# Mutations at the interface between an antibody Fv and acylphosphatase

The target was acylphosphatase: MYMRKRAHVLISGRVQGVWFRVNTKDRAQQLGVKGWVRNTPDGKVEALFEGEEEGVKQMIEWCREGPPLAKVSEVKVKWEEPENDFKGFSIRY

The starting heavy and light variable domains, each numbered sequentially, were: VH: QVQLVQSGAEVKKPGASVKVSCKGSGYTFTGYYIHWVRQAPGQRLEWIGEIFPLNSDTKYNQKFKGRVTLTVDISASTAYMELSSLRSEDTAVYYCARGNDPDDGDNPLAIWGQGTLVTVSS VL: DVVMTQSPLSLPVTPGEPASISCRSSQSLSYEGKSRYLNWYLQKPGQSPQLLIYGLSNRASGVPDRFSGSGSGTDFTLKISRVEAEDVGVYYCMQEYQYPLTFGQGTKVEIK

Co-folded model of the target and the binder:
């Protein structure tokens, strides 16, 4: 039985305008990870990942690289208690 | 309405510098990349570089290495492109374009300025 | 640099007929099975370029549904299902997969 985890993630760098959110959604769907991703007004990408521990960890590691034009300078992670209240993965605005 | 309005045409001699301005209006200036693209007569579009006004993050086409500087004045909602050591082959129309929208579906160069003709002749 | 090669470079068309423009990249633009880093622009005579298609196949706001984009890997196509007189100008593909961003040579579409 795999542990479920929830991570709140804040991604800094050249991360907006590089298809970051769409690629986050694509990978989350491939990994069965639920939650959301959004652009922040201060130029960052914020996400919430919930799912099996290995899937959430893989999402976080991918965020450190990002899509082709991204240049990620920092990924802050806050682990939270899972609530299992997401049905899929969405882009928030 | 979203607009990018550029400074007027320039005539320069070889070896001089030119600074083209691009004033944005109708949107939050700091939230979108400003790209610079040029088009020499009869030639393809050529990307010069980009700047993110919020933090002045820049990326340059290495073809222009050391000759181009992109800056912004946030208080004036204006981006600048300075090109130095001008040569005759730098004669072109220079465009600014706004890059991404905060929404993912509008990432490419969707809004363009009117263009600024820079002529380099001896 | 990723070299973008368009064909044909000149495309005379009859109004009402379909048109097709090819764009090829010197390297794959695929990232994790998706080829979304290819865009198309139209530069009408005397005007600034305007966005037509972004992310491979998404029409920009106000672009008629007679325009469609497709492709993958290194081969991409812009189709116009029925050319209209207002469609004349130079069409450019552009990649945003790798810096520097690069454009094709352009395809001049004109009414014959």
């Amino acid at each position: 039985m795999y542990m479920r985890k929830r991570a709140h993630v804040l991604i800094s760098g050249r991360v907006q305008g590089v298809w970051f959110r769409v690629n986050t959604k694509d990978r989350a769907q491939q990994l069965g990870v639920k939650g959301w991703v959004r652009n922040t007004p201060d130029g960052k990408v914020e996400a919430l990942f919930e799912g099996e521990e290995e899937g959430v960890k893989q999402m976080i590691e991918w965020c450190r690289e990002g899509p082709p034009l991204a240049k990620v300078s920092e990924v802050k992670v806050k682990w939270e208690e899972p609530e299992n209240d997401f049905k899929g993965f969405s882009i928030r605005y | 309405q979203v607009q990018l309005v550029q400074s007027g045409a320039e005539v320069k001699k070889p070896g001089a510098s030119v600074k083209v301005s691009c004033k944005g209006s109708g949107y939050t200036f700091t939230g979108y990349y400003i790209h610079w693209v040029r088009q020499a007569p009869g030639q393809r579009l050529e990307w010069i570089g980009e700047i993110f006004p919020l933090n002045s993050d820049t990326k340059y086409n290495q073809k222009f290495k050391g000759r181009v500087t992109l800056t912004v004045d946030i208080s004036a909602s204006t981006a600048y492109m300075e090109l130095s050591s001008l040569r005759s082959e730098d004669t072109a129309v220079y465009y600014c374009a706004r890059g991404n929208d905060p929404d993912d579906g509008d990432n490419p160069l969707a809004i363009w300025g009117q263009g600024t003709l820079v002529t380099v002749s001896s | 640099d990723v070299v973008m090669t368009q064909s044909p470079l000149s495309l005379p068309v009859t109004p009402g007929e379909p048109a097709s423009i090819s764009c090829r990249s010197s390297q794959s633009l695929s990232y994790e099975g998706k080829s979304r880093y290819l865009n198309w622009y139209l530069q009408k005579p005397g005007q600034s370029p305007q966005l037509l298609i972004y992310g491979l196949s998404n029409r920009a706001s106000g672009v008629p549904d007679r325009f469609s984009g497709s492709g993958s890997g290194t081969d991409f196509t812009l189709k116009i299902s029925r050319v209209e007189a207002e469609d004349v100008g130079v069409y450019y593909c552009m990649q945003e997969y790798q810096y520097p961003l690069t454009f094709g040579q352009g395809t001049k579409v004109e009414i014959k």

All structures and binding outcomes described here were predicted by computation, not measured.

## The R14 side and the P68 loop

The first mutant combined heavy D57T in CDR-H2 with light Y97R in CDR-L3, and was expected to leave affinity about unchanged. Threonine gave up the aspartate's salt bridge to target R14, and heavy K59 now lay near that like charge. Light R97 rested against target P68, as the tyrosine had. The starting design remained the parent sequence.

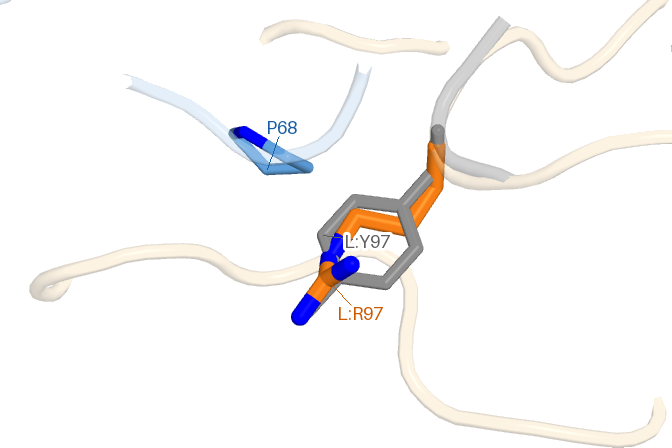
Light Y97R beside target P68, with the old side chain in gray, the new one in orange and the target in blue. Throughout, dashed lines are the polar contacts of just the one model drawn; the text follows the consensus of the predictions, so the two can differ.

Heavy E50Y in CDR-H2, paired with light Y37M in CDR-L1, was expected to reduce affinity and was not kept. Heavy Y50 traded a salt bridge to target R14 for a hydrogen bond and packing, and heavy D57 also lost its bridge. Methionine preserved packing against target W19 and P68 but lacked the hydroxyl that had bonded to N23. Weaker polar pairing at either site may have been responsible.

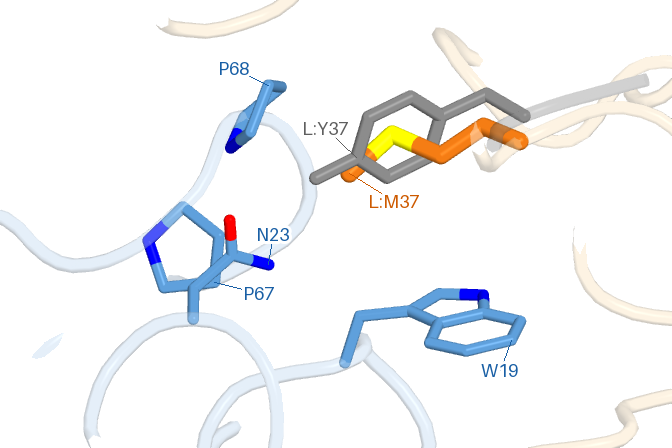
Light Y37M with target W19, N23, P67 and P68.

In CDR-H3, heavy N100P was expected to make little difference. The asparagine had only grazed target Q16 and G17, and the proline's closer fit against G17 apparently added little. It was not adopted.

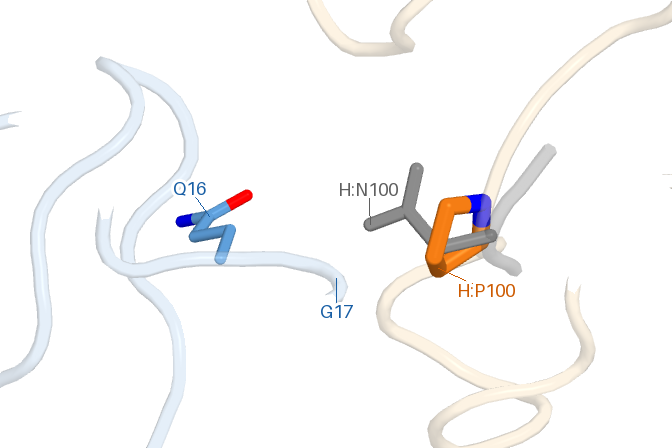
Heavy N100P near target Q16 and G17.

On its own, light Y97R was expected to enhance affinity, and it entered the parent sequence. Tyrosine and arginine each lay against target P68, so the contacts did not explain the gain. Comparison with the first mutant suggested that heavy D57T had cancelled this benefit, plausibly by removing the salt bridge to target R14.

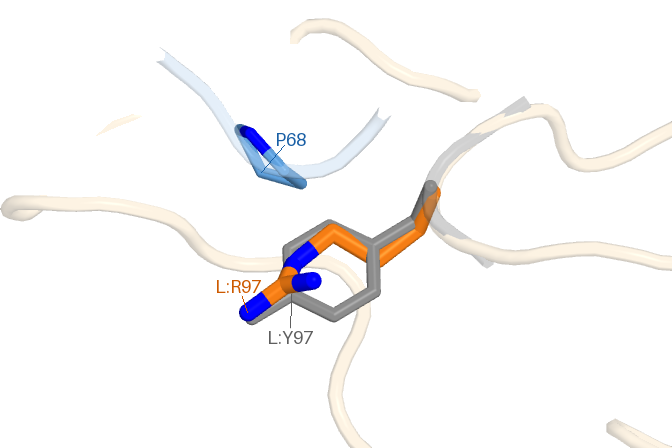
Light Y97R next to target P68.

Heavy F29D in CDR-H1, together with the reversion light R97Y, was expected to help further, and this mutant became the parent sequence. The restored tyrosine still met target P68, while neither residue at heavy position 29 made a lasting target contact. Elsewhere, new hydrogen bonds joined the heavy G105 backbone to target R21 and heavy D106 to the target W19 backbone. Because F29D was now the only difference from the start, it accounted for the net gain, perhaps through an indirect effect on loop placement.

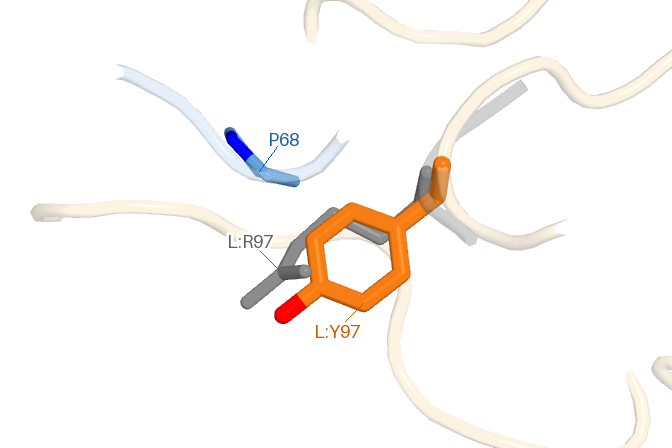
Light R97Y alongside target P68.

## CDR-H3 and CDR-L1 around W19

Heavy T58P in CDR-H2, with heavy G105P, D106E and P108N in CDR-H3, was expected to hurt greatly and was discarded. P105 lay against target W19 but lost the glycine's backbone hydrogen bond to R21. E106 kept the salt bridge to target R21 while rearranging the hydrogen bonds around G17 and W19. Heavy position 58 stayed marginal to the interface, and position 108 stayed outside it. The proline changes may have disturbed the loop backbones, although no single mutation could be blamed.

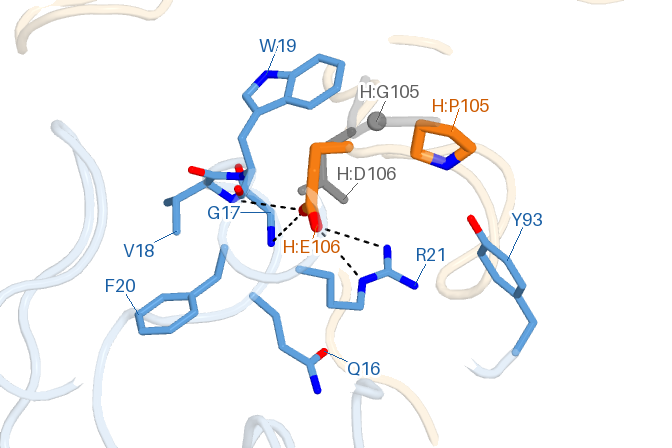
Heavy D106E and G105P with the target stretch from Q16 to R21 and Y93.

The CDR-L1 mutations light E32L and R36Y were expected to reduce affinity. Leucine exchanged a salt bridge with target R27 for contact with W62. Tyrosine lay against target W19 and V22 and hydrogen bonded to D26, but gave up the arginine's salt bridge to D26 and its bond to N23. The added nonpolar contact seemed a poor substitute along this charged surface, and the parent sequence stood.

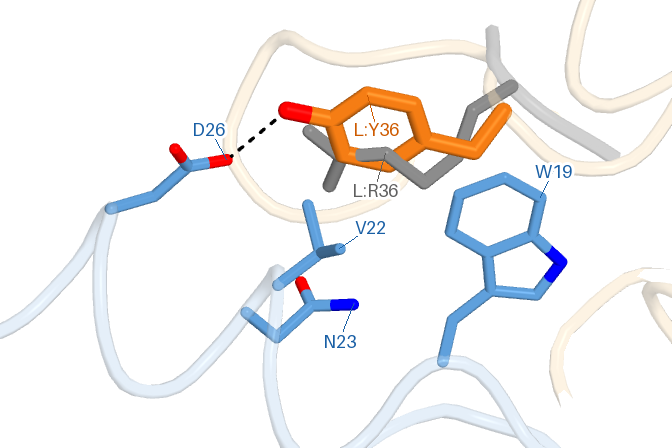
Light R36Y among target W19, V22, N23 and D26.

A mutant carrying heavy K59D and D104Y with light E32W and Y99L was expected to hurt, and was set aside. In CDR-H2, D59 replaced a like-charge approach to target R14 with salt bridges to R14 and K71, while Y104 in CDR-H3 reached target Y93. However, light W32 only leaned on target R27 where glutamate had paired with it, and light L99 kept target L69 but lost R14. These losses, with hydrogen bonds broken at target R21 and N23, may have outweighed the new contacts.

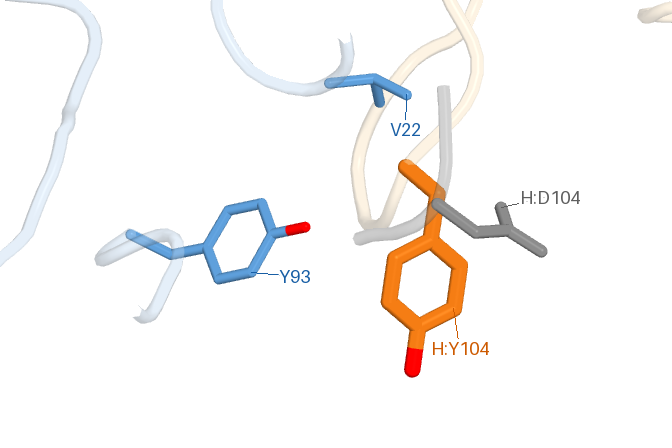
Heavy D104Y with target V22 and Y93.

Heavy D104W with light Y37V was expected to reduce affinity sharply and was not retained. Tryptophan settled against target V22, which the aspartate had only skimmed. Valine still touched target W19 but no longer reached P68 or bonded to N23, and neighbouring light R36 lost its packing against W19. Like the earlier methionine mutant, this suggested that light position 37 benefited from tyrosine's ring and hydroxyl, though neither mutation was tested alone.

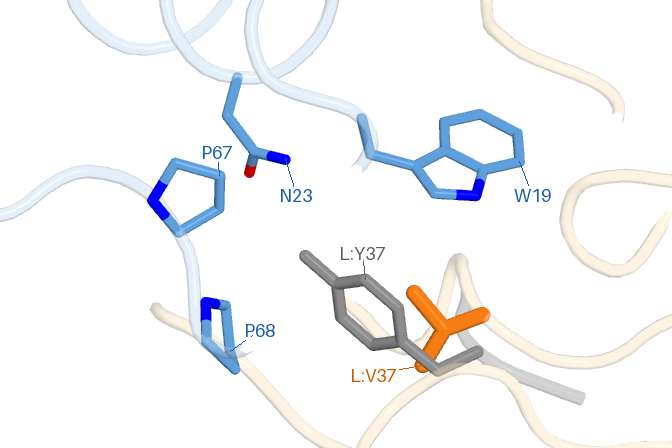
Light Y37V facing target W19, N23, P67 and P68.

## The Q16 loop and the W62 patch

Together, heavy Y32F, S56G and L109Q, one in each heavy CDR, and light E32K were expected to enhance affinity, and all entered the parent sequence. None of these heavy positions contacted the target consistently, before or after. Light K32 gave up the salt bridge to target R27 and only brushed W62 and E65. Nearby in CDR-H1, heavy T30 came against target P41, and heavy G31 and Y33 formed hydrogen bonds to Q16, while some CDR-H2 and CDR-H3 contacts lapsed. The benefit may therefore have come from a reseating of the loops.

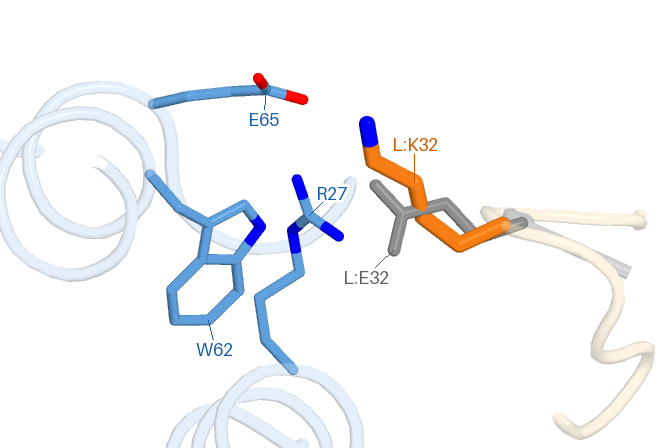
Light E32K with target R27, W62 and E65.

Combining heavy Y33W and L54Q with light Y31V and Y99W was expected to hurt severely, so the parent sequence was kept. Heavy W33 preserved the tyrosine's contacts, heavy Q54 bonded to the target backbone at P41 and G43, and light W99 added contact with R14. In CDR-L1, however, light Y31 had covered target N23, P67 and P68 while hydrogen bonding to W62, E65 and the G66 backbone, and valine retained only P68. This was a likely cause, although heavy D57 also lost its salt bridge to target R14.

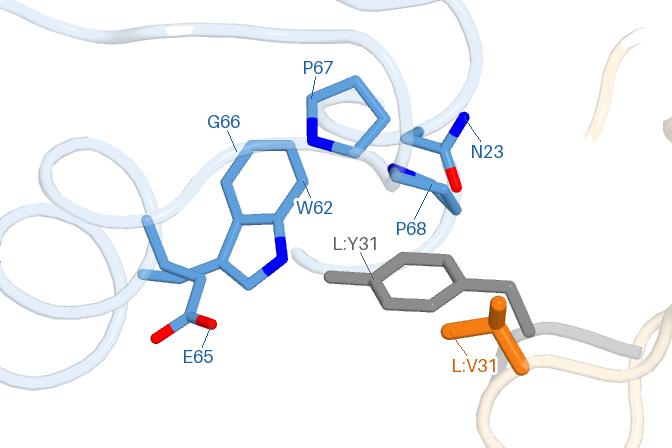
Light Y31V with target N23, W62 and the stretch from E65 to P68.

Heavy F52S in CDR-H2 and P102S in CDR-H3 were jointly expected to reduce affinity and were dropped. The phenylalanine had rested on target Q16 and G43, and the proline on G17 and W19. S52 made no persistent contact, while S102 offered a backbone hydrogen bond to target Y93. Small polar side chains probably covered these glycine-containing surfaces less well than the rings had.

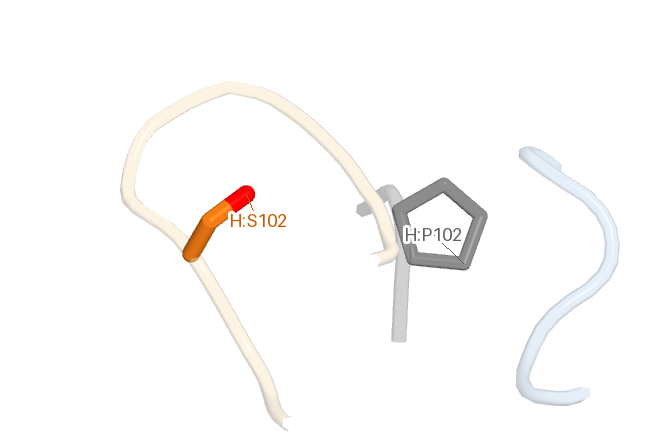
Heavy P102S, with the old binder laid onto the new pose and no target residue near enough to draw.

Heavy N100I was expected neither to help nor to hurt, and was not carried forward. In this background, neither asparagine nor isoleucine engaged the target steadily, consistent with the earlier tolerance of proline.

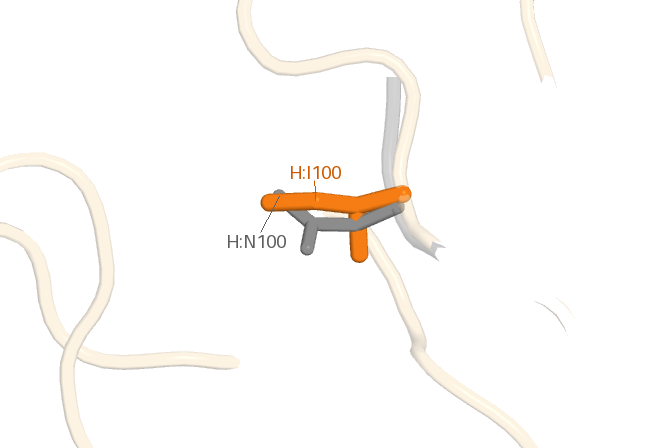
Heavy N100I, with no target residue close enough to show.

The pairing of heavy D104F with light Y31A was expected to reduce affinity and was rejected. In this parent sequence, heavy D104 formed a salt bridge with target R21, whereas phenylalanine found no stable partner. Alanine, like valine before it, kept only target P68. A new salt bridge from light K32 to target E65 apparently failed to compensate.

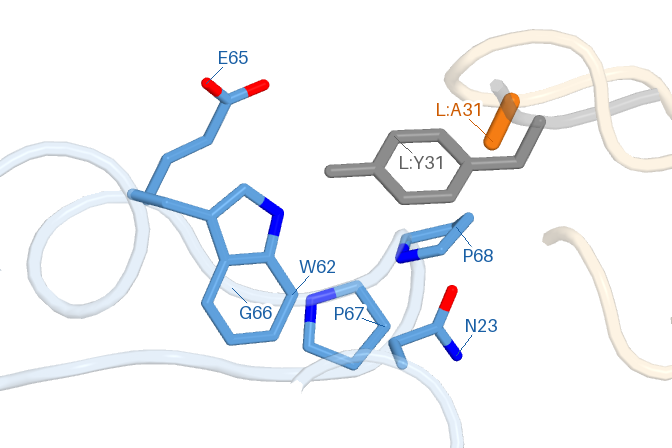
Light Y31A beside target N23, W62, E65, G66, P67 and P68.

Little change in affinity was expected from heavy G105P with heavy A110G, and the parent sequence was retained. Proline pressed against target Y93, which glycine had scarcely reached, and position 110 remained outside the interface. Proline at heavy position 105 could thus be tolerated, at least in this setting.

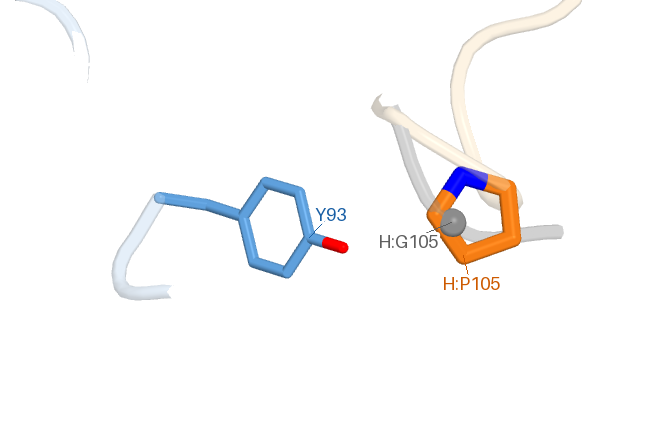
Heavy G105P next to target Y93.

Heavy Y33V in CDR-H1 with light G55I in CDR-L2 was expected to reduce affinity greatly and was not kept. The tyrosine had lain against target R14 and G17 and bonded to the Q16 backbone, whereas valine only grazed G17. Isoleucine gained packing against target W19, but heavy T30, F52 and D101 lost contacts with target P41, G43 and N39, respectively. Removal of the aromatic ring, crowding beside W19, or both may have shifted the heavy chain.

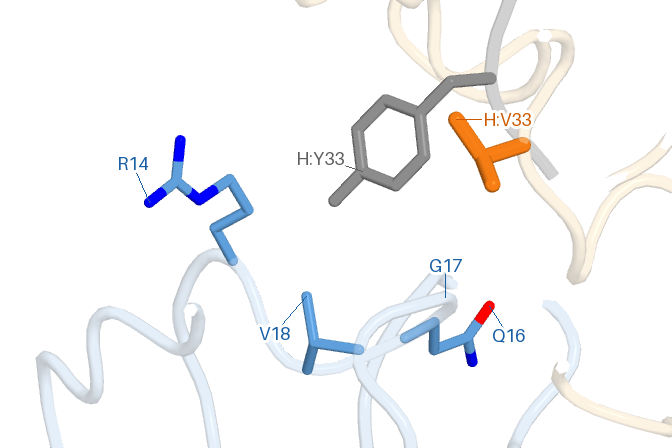
Heavy Y33V with target R14, Q16, G17 and V18.

## The interface as a whole

The best design carried heavy F29D, Y32F, S56G and L109Q with light E32K. Its interface was confidently modelled, and it was expected to bind far better than the starting design.

Its sequence was: VH: QVQLVQSGAEVKKPGASVKVSCKGSGYTDTGFYIHWVRQAPGQRLEWIGEIFPLNGDTKYNQKFKGRVTLTVDISASTAYMELSSLRSEDTAVYYCARGNDPDDGDNPQAIWGQGTLVTVSS VL: DVVMTQSPLSLPVTPGEPASISCRSSQSLSYKGKSRYLNWYLQKPGQSPQLLIYGLSNRASGVPDRFSGSGSGTDFTLKISRVEAEDVGVYYCMQEYQYPLTFGQGTKVEIK

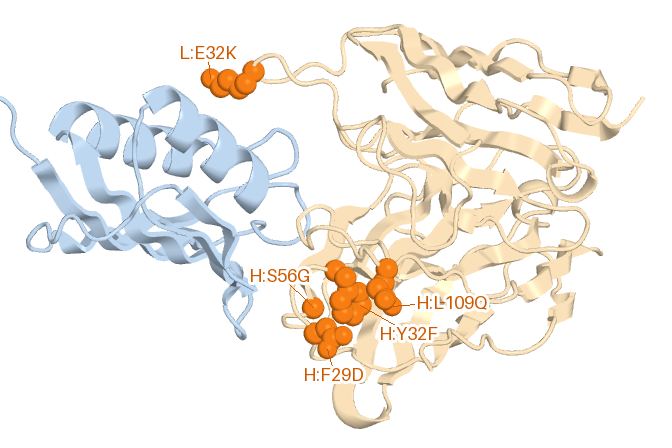
The final complex, with the target in pale blue, the binder in pale orange and side chains that differ from the start as orange spheres.

The predictions favored ring-shaped side chains against the target's loops. Tyrosines at light 31, light 37 and heavy 33 combined packing with hydrogen bonds, heavy F52 and P102 covered target G43 and G17, and light Y97 and Y99 met target P68 and L69. They also favored complementary charge: heavy D57 against target R14, heavy D101, D103 and D104 around target R21, and light R36 against target D26.

The changes to avoid, judging mostly from combined mutations, were shrinking the tyrosines at light 31, light 37 or heavy 33, replacing heavy F52 and P102 with serine, and exchanging the charges at heavy 57, heavy 104 or light 36 for neutral side chains. The salt bridge to target R27 appeared dispensable, and heavy position 100 was permissive. Overall, the predictions favored preserving the aromatic and charged core while varying the loop positions at its margins.